The nanobody studied here covers a helix near the C-terminus of its target, a TlpA family protein disulfide reductase from Chitinophaga, along with the loop leading into that helix. All structures and binding changes come from prediction, with no laboratory measurement.

Target: MKKYLLYILLCCMFTYMQGFSNTRYAAISGDTLLNTPAPRFTMLDTRGKAVSLTDYKGRILVVCFWSTWCYYCHKDFPMINKVMQRYANDTTVAFLFVDTREKSEQYRDLVQKDLARFKYNFHVVFDEKGKDGNQNMYYNEFGTIGLPTRFIIDGNMNIRQKFIGYDPRLTEEEAAAVFVRSIEAVRK

Starting nanobody: QVQLQESGGGLVQAGGSLRLSCAASGRIDSVALMGWFRQAPGTEREFVAAILWDTGAAYYADSVKGRFTISIDKAKNTVYLQMNSLKPEDTAVYYCAALEELAGGRFQRYWGQGTQVTVSS

A model of the two together, with the target as the first chain:
């Protein structure tokens, strides 16, 4: 009896996931997010400094949502770091990493351990508590539906592009190349 | 569909040079990236170089940086790989690849038939 219910539930969830992964959802999401005002945010970074969207006015801002428990976020980081290095001397492009949806109350310590282990120079800010009491305020305000997710915000503070998930079919070099292409498309 | 045709492979002595060409045809208006992969017997196909179609920005595997140069001729829809200072380790079948951007931020990859490059000592 319980095994039958579990099997039926798994089949229903599998069918439901197939329906949501249809291309029409991806196409609608991608097209409608090309010119949308970014949520105004103020978050504290790892040093306790306040970081606001308006600090980036006139610059392209890449916002990357991640968590310390997110396996595919960590898989994506070498590519993102390669793109950051491409822009290291370009003051018109900035990168901000929003630590969100942490499961542990000690997530600030977990983030410090990750940053020390990666040795990437990521500017990390901590997401705020949402109305449900979980660390997900700007995760929800941006309409994020999974991790990793990154946004490209133009100099007028509009979201121009949204990238959901990690694609293992691209090499790190190819993924970096198409991401640079997307940043440069926003500059135009 | 995107069709890819490689040419320019062959036999060359170590230290020599070759230039590979890849002509693209078909639905090329949405191709974002073109490049080269290579595969030696008993190994996985590995990335060599890529070039952004619209900006000409080039990307290289560490093993070929400084020796190989990728370039594009948009008028001929052709990508070139100039291979200098060739080593026996560069011996492989070289595949042209294209990455077409689809709706919803997805990509479709296309392959050429491959061209053999053999570097003798």
């Amino acid at each position: 009896m319980k095994k039958y219910l579990l099997y039926i539930l798994l089949c229903c969830m599998f069918t439901y996931m197939q329906g949501f992964s249809n291309t029409r959802y991806a196409a609608i999401s991608g097209d409608t997010l090309l010119n949308t005002p970014a949520p105004r945010f103020t978050m504290l970074d790892t040093r306790g400094k306040a970081v606001s969207l308006t600090d980036y006015k006139g610059r392209i801002l890449v916002v990357c949502f991640w968590s310390t428990w997110c396996y595919y976020c960590h898989k994506d980081f070498p590519m993102i770091n390669k793109v950051m290095q491409r822009y290291a001397n370009d003051t018109t492009v900035a990168f901000l990493f929003v630590d969100t949806r942490e499961k542990s109350e000690q997530y600030r310590d977990l983030v410090q351990k990750d940053l020390a282990r990666f040795k990437y120079n990521f500017h990390v800010v901590f997401d705020e508590k949402g109305k449900d009491g979980n660390q997900n305020m700007y995760y929800n305000e941006f309409g994020t539906i999974g991790l990793p997710t990154r946004f490209i915000i133009d100099g007028n503070m509009n979201i121009r592009q949204k990238f959901i998930g990690y694609d293992p079919r691209l090499t790190e070099e190819e993924a970096a190349a198409v991401f640079v292409r997307s940043i440069e498309a926003v500059r135009k | 569909q995107v069709q890819l045709q490689e040419s320019g492979g062959g036999l060359v002595q170590a230290g020599g040079s070759l230039r590979l060409s890849c002509a693209a045809s078909g639905r090329i208006d949405s191709v974002a990236l073109m490049g080269w992969f290579r595969q030696a017997p008993g190994t996985e196909r590995e990335f060599v170089a890529a070039i952004l179609w619209d900006t000409g920005a080039a990307y290289y595997a560490d093993s070929v940086k400084g020796r190989f140069t990728i370039s594009i001729d948009k008028a001929k829809n052709t990508v070139y790989l100039q291979m200098n200072s060739l080593k026996p380790e560069d011996t492989a079948v070289y595949y042209c690849a294209a990455l077409e951007e689809l709706a919803g931020g997805r990509f479709q990859r296309y392959w050429g038939q491959g061209t053999q490059v053999t570097v003798s000592s």

Numbering runs sequentially along each chain, not by an antibody scheme. The helix offers a nonpolar patch, Ala177 and Val178, between charged Glu174 and Arg181. Each mutant changes the binder and is compared with the reference, the best design so far.

Q: Binder Leu52 (CDR2) rests against target Ala177 and Arg181, and Leu99 (CDR3) against target Leu170. What do L52G and L99K do together?

A: Predicted binding is sharply reduced, and no reliable pose emerges. Both changes probably sacrifice nonpolar packing, though their effects cannot be separated.

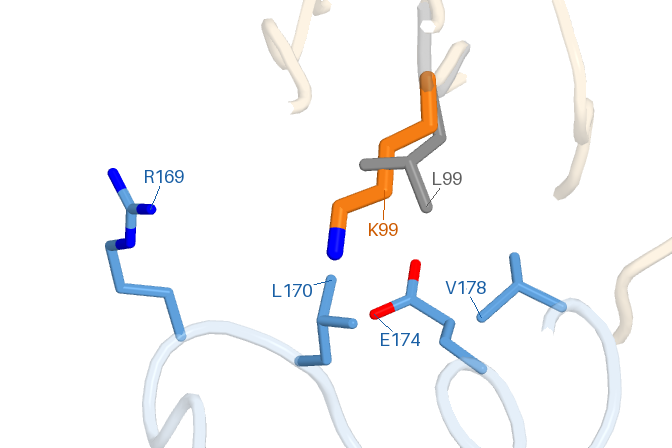
L99K laid onto the reference pose near target Leu170 and Val178, with the old side chain gray, the new one orange and target residues blue. Only one of the repeated predictions is pictured each time, with dashes for its possible hydrogen bonds; the text follows the consensus of the predictions, so the two can differ.

Q: Binder Arg106 (CDR3) has no lasting target contact. What follows from R106N?

A: The change reduces predicted binding and leaves the pose uncertain. The reference's contacts do not explain why.

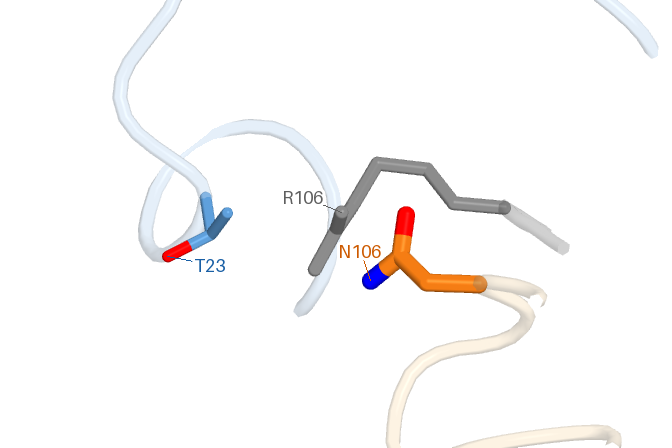
R106N laid onto the reference pose near target Thr23.

Q: Binder Ala32 (CDR1) touches target Arg181, while Gly104 (CDR3) has no steady partner. How do A32Y and G104V fare?

A: Predicted binding is greatly reduced, with no dependable placement. Tyrosine may crowd the helix, or valine may restrict the loop.

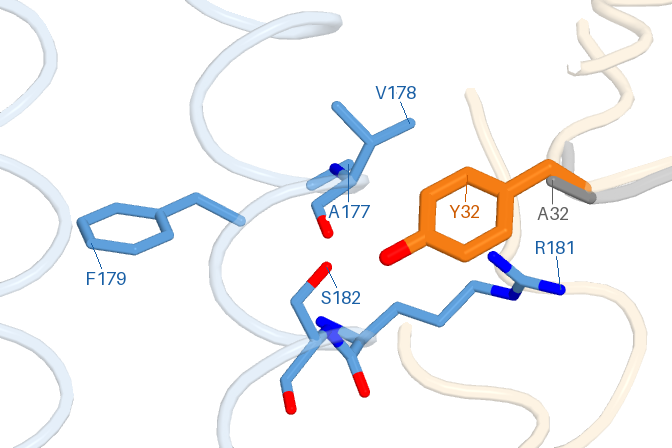
A32Y laid onto the reference pose near target Val178 and Arg181.

Q: Binder Ala32 and Leu52 both lie against target Arg181, and Leu52 also meets Ala177. What about A32G with L52F?

A: This pair reduces predicted binding, and the pose is doubtful. Losing a methyl group or adding a rigid ring could each spoil the fit.

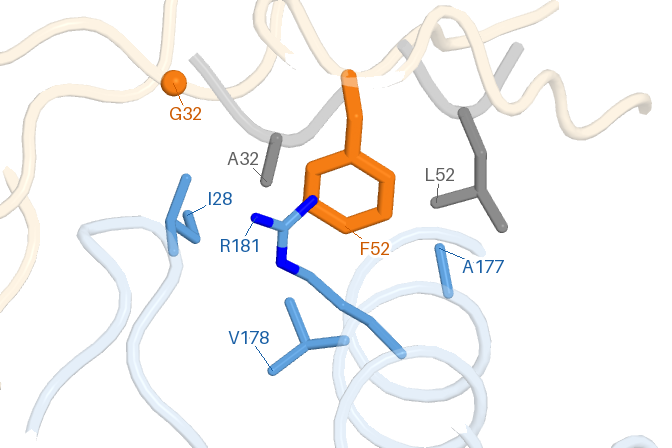
L52F and A32G with target Ala177, Val178 and Arg181.

Q: Binder Gly105 (CDR3) makes no consistent target contact. What does G105N do?

A: Predicted binding is improved, and this mutant becomes the reference. In a shifted pose, Asn105 hydrogen-bonds to target Gln161 and the Lys162 backbone and leans on Phe163. Its amide likely suits the polar groups exposed along this strand.

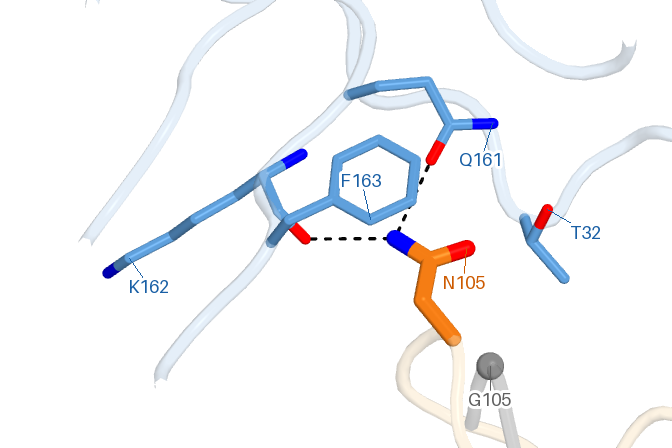
G105N with target Gln161, Lys162 and Phe163.

Q: Binder Glu100 (CDR3) has no regular partner on the target. What comes of the charge reversal E100R?

A: Predicted binding is essentially unchanged, so the reference stays. The pose shifts, but Arg100 finds no partner either, which may explain the tolerance.

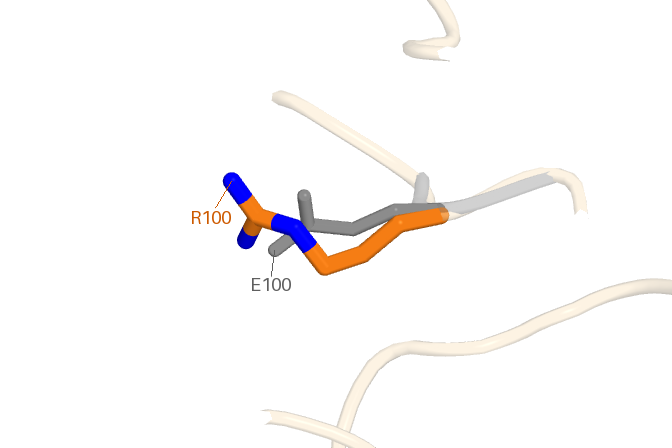
E100R with the old binder laid onto the new pose and no target residue close enough to draw.

Q: Binder Leu33 (CDR1) sits against target Glu174. How does L33E fare?

A: Predicted binding is heavily reduced, and the binder cannot be placed with confidence. Losing leucine's nonpolar fit probably hurts, and Glu174 may also repel the new carboxylate.

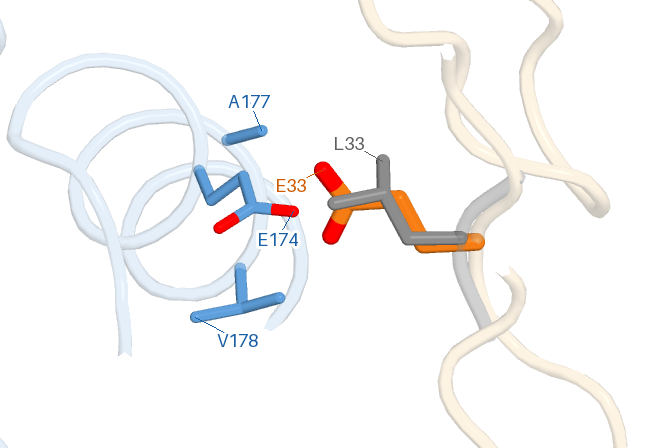
L33E laid onto the reference pose near target Glu174, Ala177 and Val178.

Q: What if the same leucine, beside target Glu174, undergoes L33H?

A: Again predicted binding is much reduced, without a trustworthy pose. Histidine is not acidic, which suggests that leucine's shape and hydrophobicity matter beyond charge.

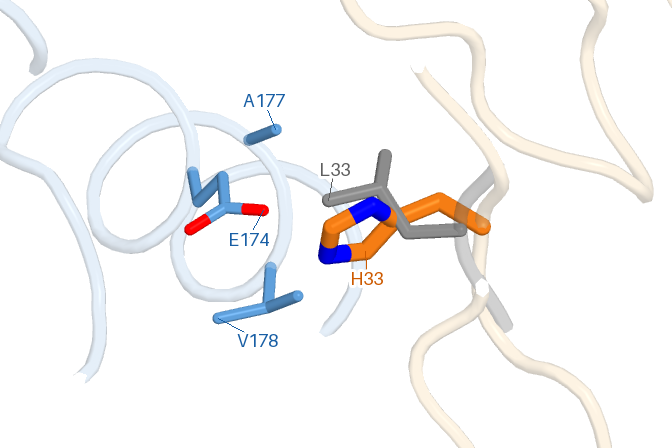
L33H laid onto the reference pose near target Glu174, Ala177 and Val178.

Q: Binder Ala32 now only grazes target Arg181. What does A32G do alone?

A: It strongly reduces predicted binding, leaving the pose unsettled. Even a methyl group may help fill space here, or glycine may loosen CDR1.

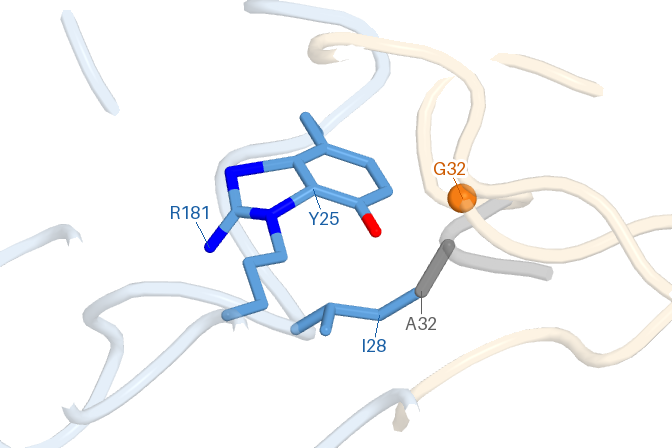
A32G with target Tyr25, Ile28 and Arg181.

Q: Binder Asp54 (CDR2) forms a salt bridge with target Arg181. What is the effect of D54W?

A: Predicted binding is steeply reduced, and no clear pose appears. Tryptophan cannot balance the arginine's charge, and its bulk may add to the cost.

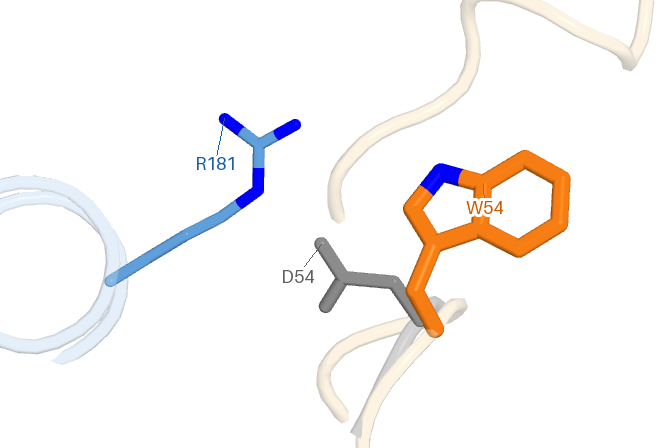
D54W laid onto the reference pose near target Arg181.

Q: Binder Leu52 contacts target Ala177 and Arg181. What happens with L52K?

A: The mutant shows greatly reduced predicted binding and an unreliable pose. A positive charge likely suits neither the nonpolar alanine nor the positive arginine.

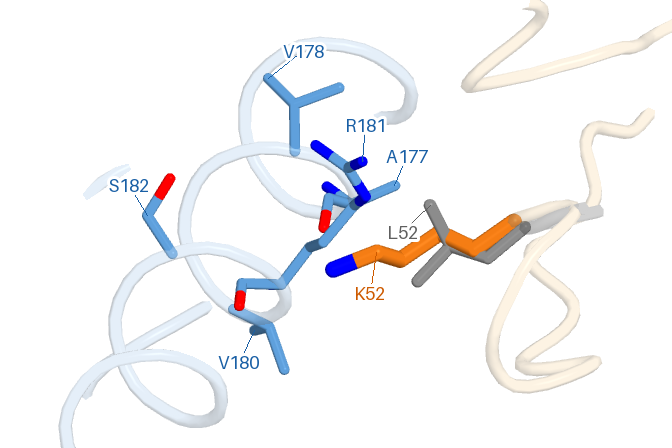
L52K laid onto the reference pose near target Ala177 and Arg181.

Q: With binder Ala32 just brushing target Arg181, what does A32V do?

A: It improves predicted binding and is carried forward. The pose shifts, Val32 packs against Arg181, and binder Phe107 gains a backbone hydrogen bond to target Arg169. Valine seems to fill space that alanine and glycine leave open.

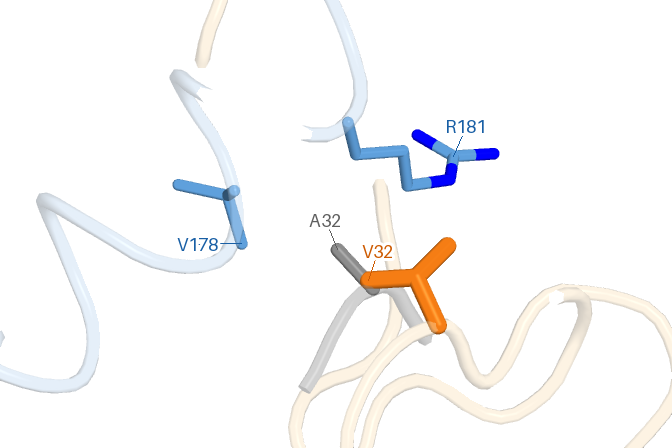
A32V with target Val178 and Arg181.

Q: Binder Ala57 (CDR2) has no stable target contact. How does A57E fare?

A: Predicted binding is greatly improved, making this the reference. Glu57 lies against target Arg86 and forms a salt bridge with it, although the Phe107 hydrogen bond disappears. The longer, acidic side chain apparently recruits a charge that alanine cannot use.

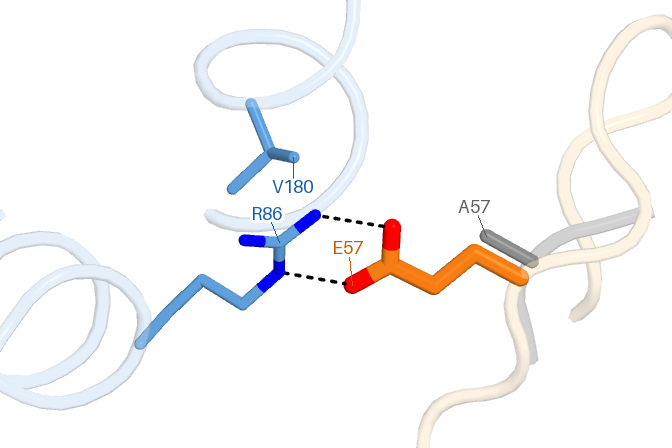
A57E with target Arg86 and Val180.

Q: Binder Trp53 (CDR2) lacks a steady partner, and Gly104 skims target Gly30. What do W53T and G104Y do?

A: Together they improve predicted binding, and both are kept. Thr53 also lacks a partner. Tyr104 lies across target Asp31, Thr32, Leu33 and Gln161, hydrogen-bonding to the last, while binder Asn105 now touches and hydrogen-bonds to Asp31. A broad ring with a hydroxyl plausibly suits this mixed surface, but neither change is tested alone.

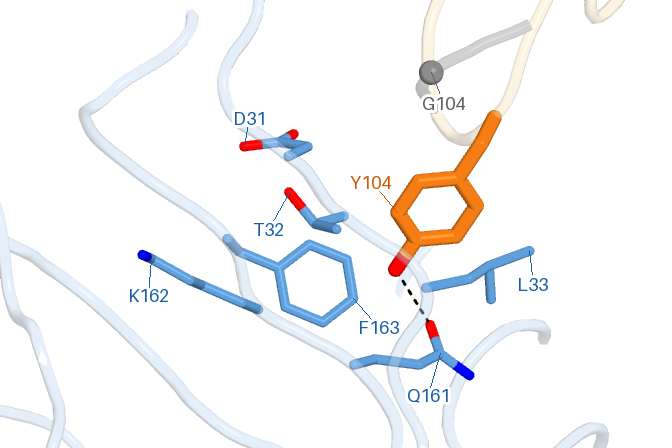
G104Y near target Asp31, Thr32, Leu33 and Gln161, with the old binder laid onto the new pose.

Q: Binder Leu33 now meets both Glu174 and Ala177 of the target. What about L33Y?

A: Predicted binding is sharply reduced. Tyr33 keeps both contacts, but binder framework residue Phe47 loses target Thr171 and Glu174, and binder Lys65 no longer sits near target Lys82. The larger ring may push the framework away, another sign that this site favors leucine's shape.

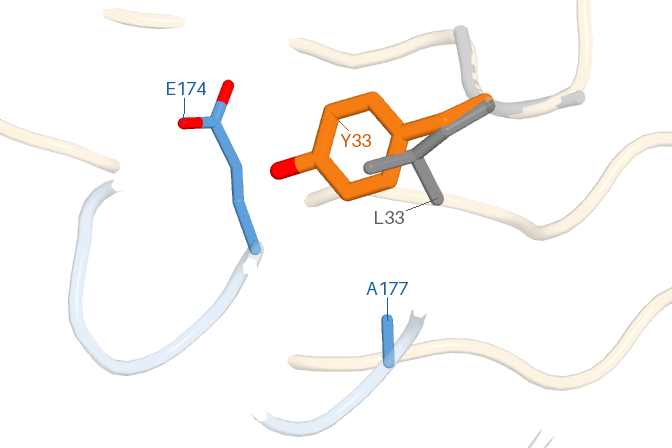
L33Y with target Glu174 and Ala177.

Q: Binder Leu52 still rests on target Ala177 and Arg181. What results from L52P?

A: Predicted binding is reduced. Pro52 holds neither contact, though binder Tyr59 picks up target Ala176. Proline is probably too short to replace leucine's packing.

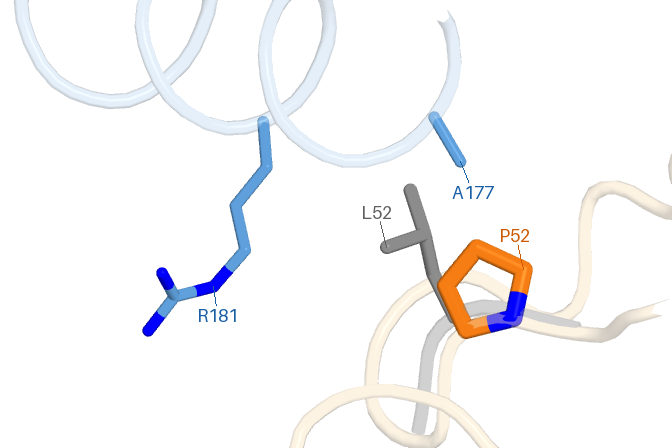
L52P with target Ala177 and Arg181.

Q: Binder Glu57 is salt-bridged to target Arg86. What does E57N do?

A: The change reduces predicted binding. Asn57 scarcely reaches Arg86, and a new contact between binder Leu99 and target Glu174 does not compensate. As with alanine, charge and length both seem to be missing.

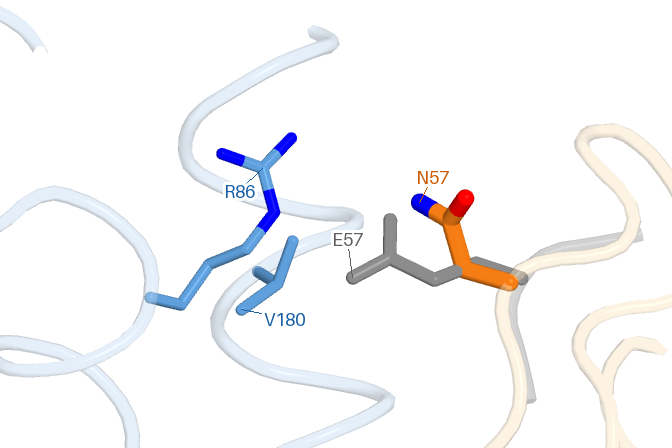
E57N with target Arg86 and Val180.

The best design carries A32V, W53T, A57E, G104Y and G105N. Its predicted binding is greatly improved over the start, and its interface is modelled with confidence.

Final nanobody: QVQLQESGGGLVQAGGSLRLSCAASGRIDSVVLMGWFRQAPGTEREFVAAILTDTGEAYYADSVKGRFTISIDKAKNTVYLQMNSLKPEDTAVYYCAALEELAYNRFQRYWGQGTQVTVSS

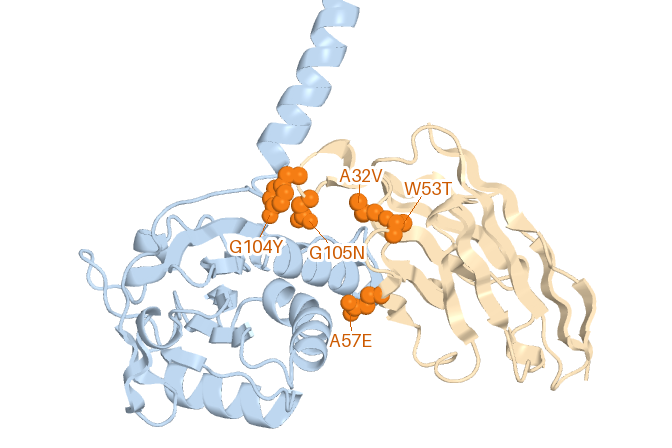
The final complex, with the target pale blue, the binder pale orange and side chains that differ from the start as orange spheres.

On the target helix, the predictions favor aliphatic side chains of the right size: binder Val32 against Arg181, Leu33 against Glu174 and Ala177, and Leu52 against Ala177 and Arg181. Binder Phe37, Phe47, Tyr59, Leu99 and Phe107 extend the packing over the helix and preceding loop, though none is changed alone.

Around this core, the predictions favor complementary charges, with binder Glu57 facing target Arg86, Glu101 facing Arg181 and Arg109 facing Glu174. Asp54 is worth keeping too, although its salt bridge is absent from the final model. In CDR3, aromatic Tyr104 and polar Asn105 cover the surface around target Asp31, Gln161 and Phe163, while Arg106 ends up against target Tyr25 and Ser29.

In the binder, the predictions argue against glycine at 32, acids or rings at 33, lysine or proline at 52, tryptophan at 54, and short, uncharged side chains at 57. Position 100 accepts either charge.